# Side chains at the interface of a CopZ minibinder

The starting design is a helical, 93-residue minibinder that rests its second helix, its third helix and the loop between them against the copper-transporter protein CopZ from Streptococcus.

Starting design: SLRMRVKRNIRMLRRLLRRMKRKTKPRVTRDLIELTELVIRTLVVILDQMEKKGKVKDEKKIRQVKGATRREIREFAREMERHIRELEDILNN

Target sequence: MKHTYRVSGMKCDGCAKTVSDKLSSVIGVDEVNVDLTKNQVVVSGKTFKWLLKRSLKDTKYSLEEEIN

Computed backbone of the complex, before any changes:
């Protein structure tokens, strides 16, 4: 399963790594690919938005609605 | 109440999961079953914390849901109700 989300607050490569590390720690996540130019992340695995959103709770980044 | 909404979602998802494991539909994939199992486990931990029973022992799962507000739990319940409708569509069509 692959899901694409827009992520607000990603401005630099360090930001992309932080987002990737946080999302990768979520149960069921297999792979995270960040596209800094589009402010998007592709999450592969058997997981769901609520858990992903919580992994970013204490950060300045915010998981937006899923993109088709 | 929110607690009863969560309980209802757990019951419905468990019923749907049993139907899914019978593998009578091609749209019912292993990934969908595993996702539904994860959803159920997450709801069970949330309910355990709402009822303050402390029966769940999975430290990683507890940490992932610890401190969830009523607003966050309500959002999750809505998301799971959408997931329930999607599963019903797959199983009935």
């Amino acid at each position: 399963m692959k899901h694409t989300y827009r992520v607000s607050g990603m401005k630099c490569d360090g930001c992309a790594k932080t987002v990737s590390d946080k999302l990768s720690s979520v149960i069921g996540v297999d792979e995270v690919n960040v596209d800094l130019t589009k402010n998007q992340v592709v999450v592969s695995g058997k997981t769901f938005k609520w858990l992903l959103k919580r992994s970013l709770k204490d950060t300045k980044y915010s998981l937006e609605e899923e993109i088709n | 109440s929110l607690r009863m909404r969560v309980k209802r979602n757990i019951r419905m998802l468990r019923r749907l999961l049993r139907r899914m494991k019978r593998k009578t539909k091609p749209r019912v994939t292993r990934d969908l079953i595993e996702l539904t199992e994860l959803v159920i486990r997450t709801l069970v931990v949330i309910l355990d914390q709402m009822e303050k029973k402390g029966k769940v022992k999975d430290e990683k799962k507890i940490r992932q849901v610890k401190g969830a507000t009523r607003r966050e739990i309500r959002e999750f319940a809505r998301e799971m109700e959408r997931h329930i409708r999607e599963l019903e569509d797959i199983l009935n069509n």

The binder's second helix lays Leu35, Leu38 and Val39 against target Phe48, while its Asp31 and Glu34 pair with target Lys46. The loop and third helix gather around target Trp50 and Arg54. Every structure and outcome here reflects a prediction model's view of the interface, not a laboratory measurement. Each design makes one substitution in the template, the best design so far.

## 1. What does E72W do in the third helix?

The design ranks lower. Binder Glu72 forms salt bridges with target Arg54 and Lys57 and a backbone hydrogen bond with Trp50. With tryptophan, no reliable pose emerges, possibly because a bulky, neutral ring cannot replace that charge pairing.

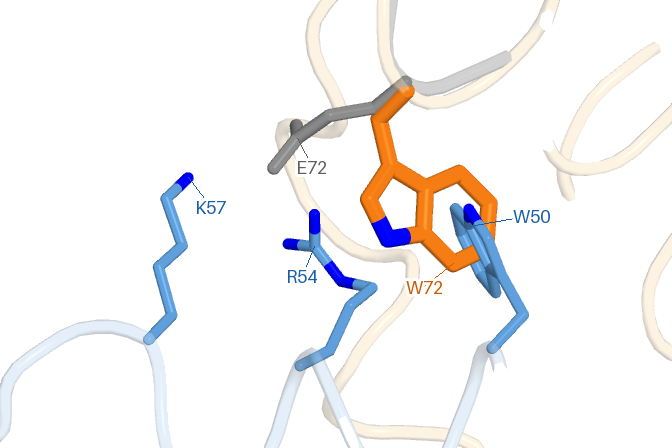
E72W is overlaid on the template's pose, with the old side chain gray, the new one orange, and target Trp50, Arg54 and Lys57 blue. Throughout, dashed lines are the polar contacts of just the one model drawn; the text goes by what most predictions agree on, which may be fewer bonds.

## 2. How does A68Q fare in the loop?

It is expected to reduce affinity. Binder Ala68 touches target Trp50, whereas the glutamine design cannot be placed with confidence. A long, polar side chain may be a poor neighbor for that ring.

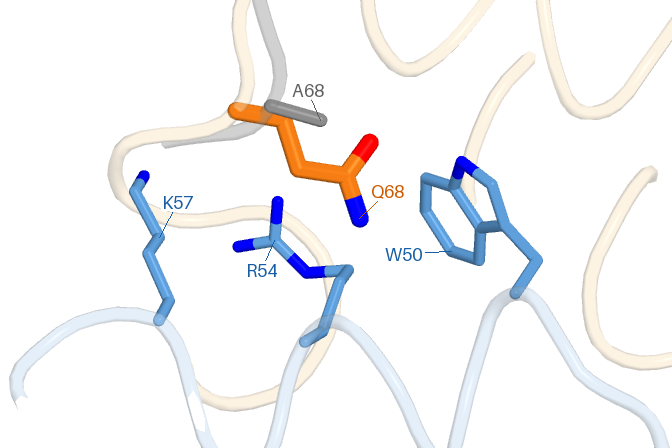
A68Q is overlaid on the template's pose beside target Trp50, Arg54 and Lys57.

## 3. What follows from V65F in the loop?

A lower ranking follows. Binder Val65 rests against target Trp50, and with phenylalanine the pose becomes uncertain. Both residues are hydrophobic, so size or shape is the likelier problem.

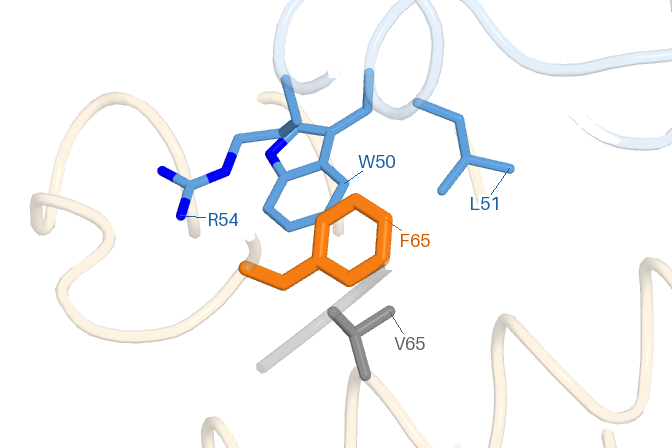
V65F appears with target Trp50, Leu51 and Arg54.

## 4. Does T42G matter in the second helix?

The ranking hardly moves, and the template stays. Binder Thr42 touches target Phe48 and Trp50, while glycine makes no lasting contact. The pose shifts: binder Asp31 loses its salt bridge, but Leu38 reaches target Ile27 and Glu79 meets target Phe48. Such gains may offset the losses.

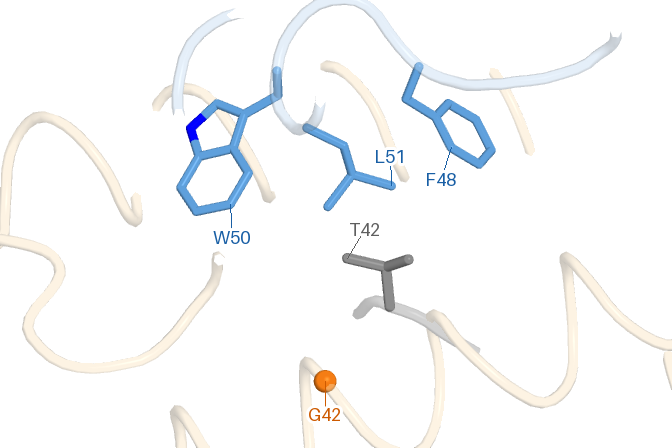
T42G is shown beside target Phe48, Trp50 and Leu51.

## 5. What happens with F76E in the third helix?

This design ranks far lower. Binder Phe76 lies against target Phe48 and Trp50, and glutamate leaves no dependable pose. The substitution probably removes aromatic packing while putting a charge where it is costly to bury.

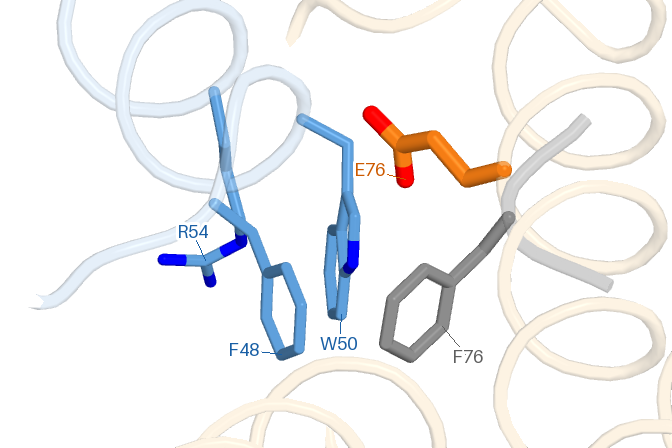
F76E is drawn with target Phe48, Trp50 and Arg54.

## 6. How does A68V fare in the loop?

It ranks far higher and becomes the template. Binder Val68 keeps alanine's contact with target Trp50 and adds Arg54. Binder Leu38 gains target Ile27, while binder Gln64 exchanges Ile27 for packing against target Arg54 and Ser55. Compact, branched and nonpolar, valine seems to fill space that alanine leaves open, without glutamine's length or polarity.

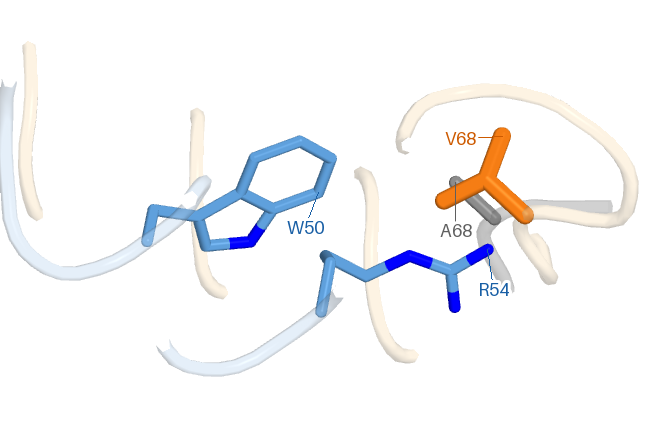
A68V sits beside target Trp50 and Arg54.

## 7. What does I46S do in the second helix?

Predicted affinity falls. Binder Ile46 leans on target Trp50, which serine only grazes. Binder Gln64 also stops packing against target Arg54, though it gains a hydrogen bond to the backbone of target Ser25. A small, polar residue plausibly gives less hydrophobic support here.

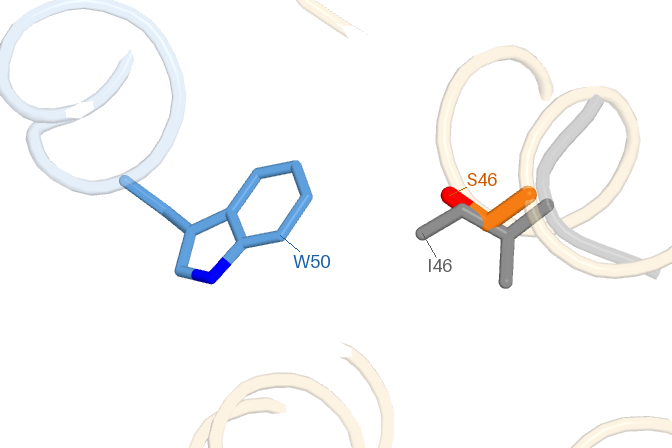
I46S appears next to target Trp50.

## 8. What comes of V39G in the second helix?

The substitution is expected to enhance affinity and joins A68V in the template. Binder Val39 contacts target Phe48, which glycine scarcely reaches. Binder Leu35 gains contact with target Met1 and Lys46, and binder Glu79 with Phe48, while binder Thr42 and Ile46 lose their packing against the target. Removing the side chain may let the helices settle differently around Phe48.

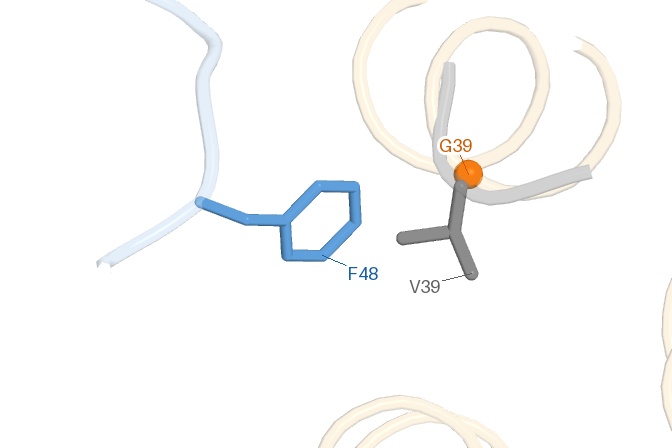
V39G is shown with target Phe48.

## 9. Does Q64G matter in the loop?

The design ranks about level and is not kept. Glycine gives up binder Gln64's packing against target Leu51, Arg54 and Ser55 but retains the backbone hydrogen bond to Arg54. Other contacts may compensate: binder Thr42 and Ile46 return to target Trp50, and binder Glu75 pairs with target Lys53.

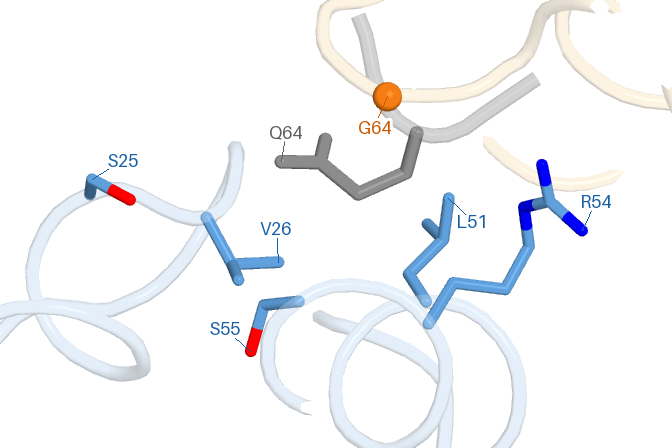
Q64G is drawn among target Ser25, Val26, Leu51, Arg54 and Ser55.

## 10. Where does I46L rank?

It roughly ties with the template, which keeps isoleucine. Binder Ile46 now only brushes target Trp50. Leucine packs against that ring, and binder Gln64 reaches target Val26, without evident benefit. Either hydrophobic isomer appears adequate in this part of the second helix.

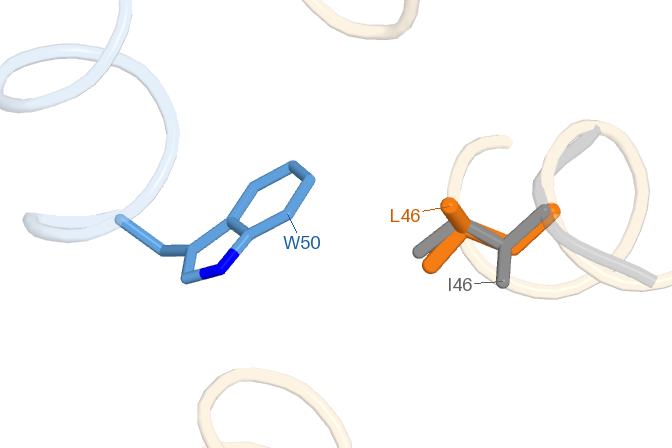
I46L lies beside target Trp50.

## 11. What follows from D89N in the third helix?

Expected affinity is essentially unchanged, and the template stands. Neither aspartate nor asparagine holds a contact with the target, so this charge probably contributes little to the interface.

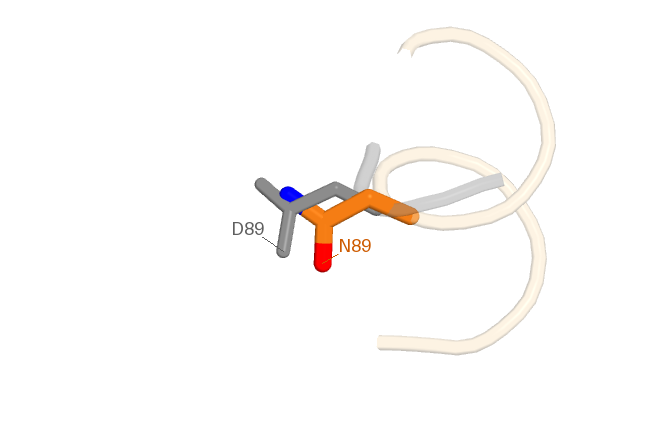
D89N is shown with no target residue near enough to draw.

## 12. How does R78K fare in the third helix?

It ranks about the same and is not carried forward. The positive charge is preserved, and neither side chain consistently engages the target.

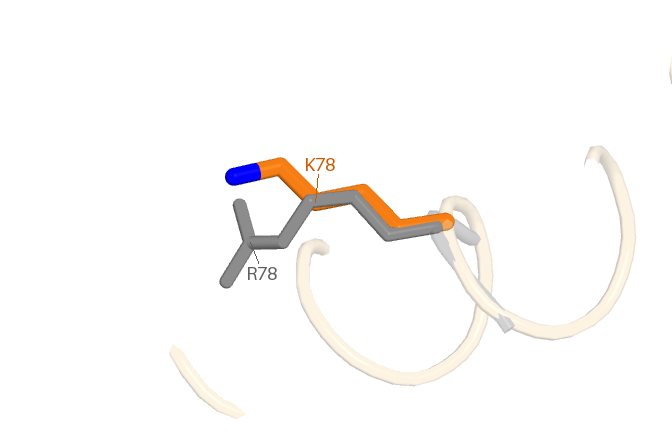
R78K appears without target residues, none being close enough to draw.

## 13. What happens with M80Y in the third helix?

The ranking drops sharply. Both methionine and tyrosine touch target Phe48, but binder Leu38 now loses that ring, and binder Gln64 loses packing against target Arg54 and Ser55. New contacts, including binder Lys61 with target Ile27, apparently fail to compensate. Rigid tyrosine may crowd a site that flexible methionine fits.

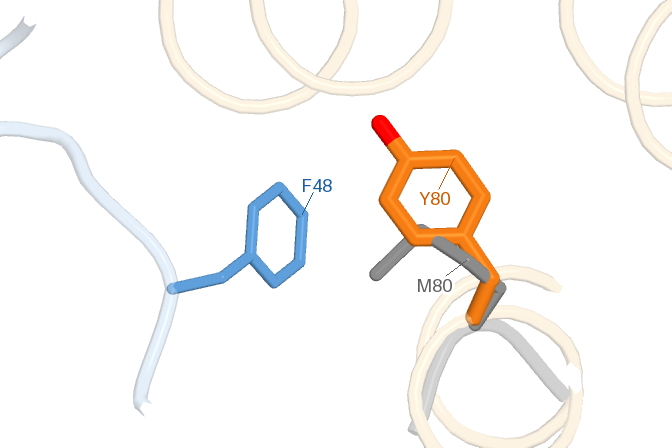
M80Y is drawn next to target Phe48.

## 14. What does L38F do in the second helix?

It is expected to reduce affinity greatly. Like binder Leu38, phenylalanine touches target Ile27, Thr47, Phe48 and Leu51, so the local contacts do not explain the result. Binder Gln64 loses packing against target Arg54 and Ser55, suggesting that the larger ring disturbs the fit farther along.

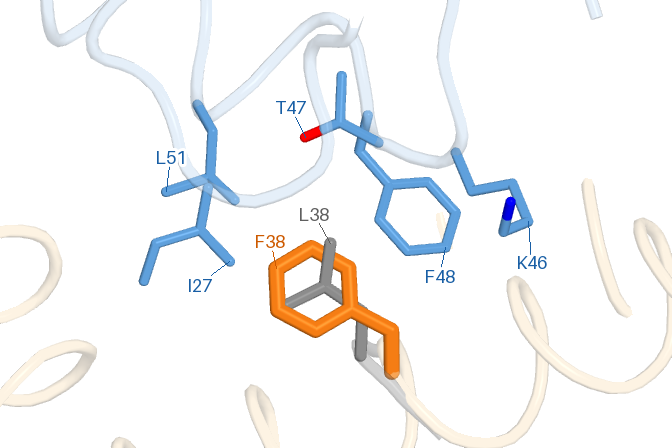
L38F sits among target Ile27, Lys46, Thr47, Phe48 and Leu51.

## 15. Does D31I matter in the second helix?

The design ranks far lower. Isoleucine preserves binder Asp31's contact with target Met1 and Lys46 but cannot form its salt bridge to Lys46. Binder Glu79 also loses hydrogen bonds to the backbone of target Lys49 and Trp50, and binder His83 leaves target Phe48. The charge pair may help position the wider interface.

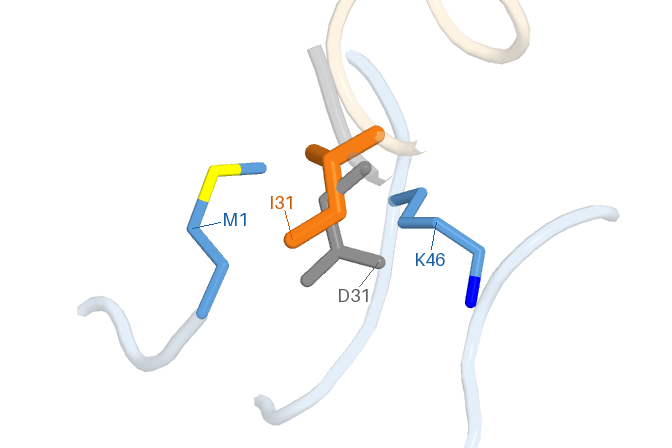
D31I appears with target Met1 and Lys46.

## 16. What comes of E34Q in the second helix?

The ranking holds about steady, and the template is retained. Glutamine stays against target Lys46 but loses binder Glu34's salt bridge to it. That pairing seems dispensable, perhaps because binder Asp31 already partners the same lysine.

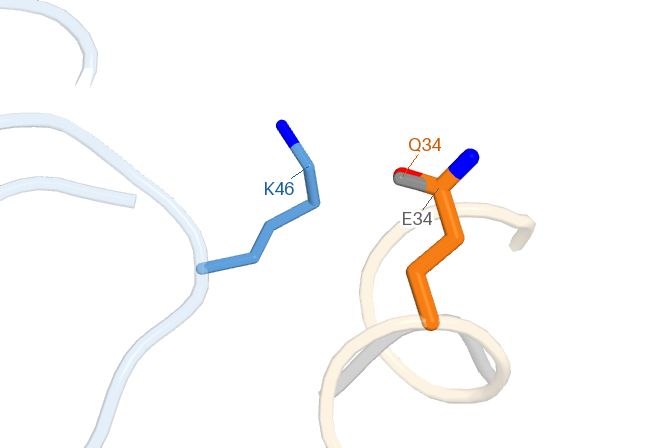
E34Q is shown beside target Lys46.

## The best design and what CopZ wants

The best design is V39G+A68V, which ranks far higher than the start.

Final sequence: SLRMRVKRNIRMLRRLLRRMKRKTKPRVTRDLIELTELGIRTLVVILDQMEKKGKVKDEKKIRQVKGVTRREIREFAREMERHIRELEDILNN

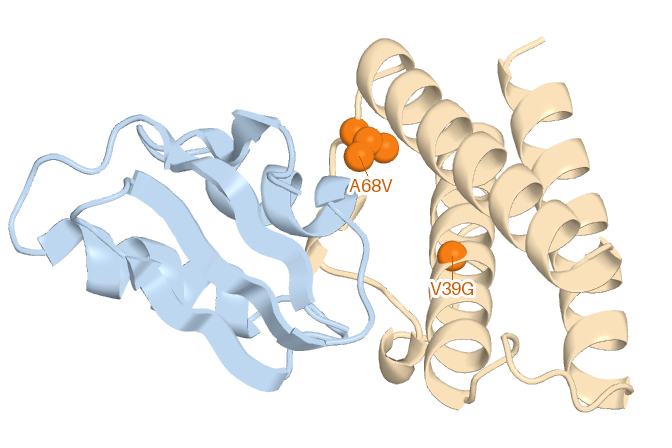
The final complex shows the target in pale blue and the binder in pale orange, with orange spheres marking V39G+A68V.

The predictions favor closely fitted nonpolar packing around target Phe48 and Trp50. On the binder, that means leucine at 38, an aromatic phenylalanine at 76, flexible methionine at 80, and compact valines at 65 and 68. Glycine is preferred to valine at 39, and position 46 does best kept hydrophobic.

Around this patch, the predictions favor acidic side chains facing the target's positive charges: binder Asp31 at target Lys46, and binder Glu72 at target Arg54. Binder positions 34, 42, 64, 78 and 89 tolerate the substitutions tried. The changes to avoid are bulky rings at 38, 65, 72 or 80, polar or charged replacements at 46, 68 or 76, and loss of the acid at 31.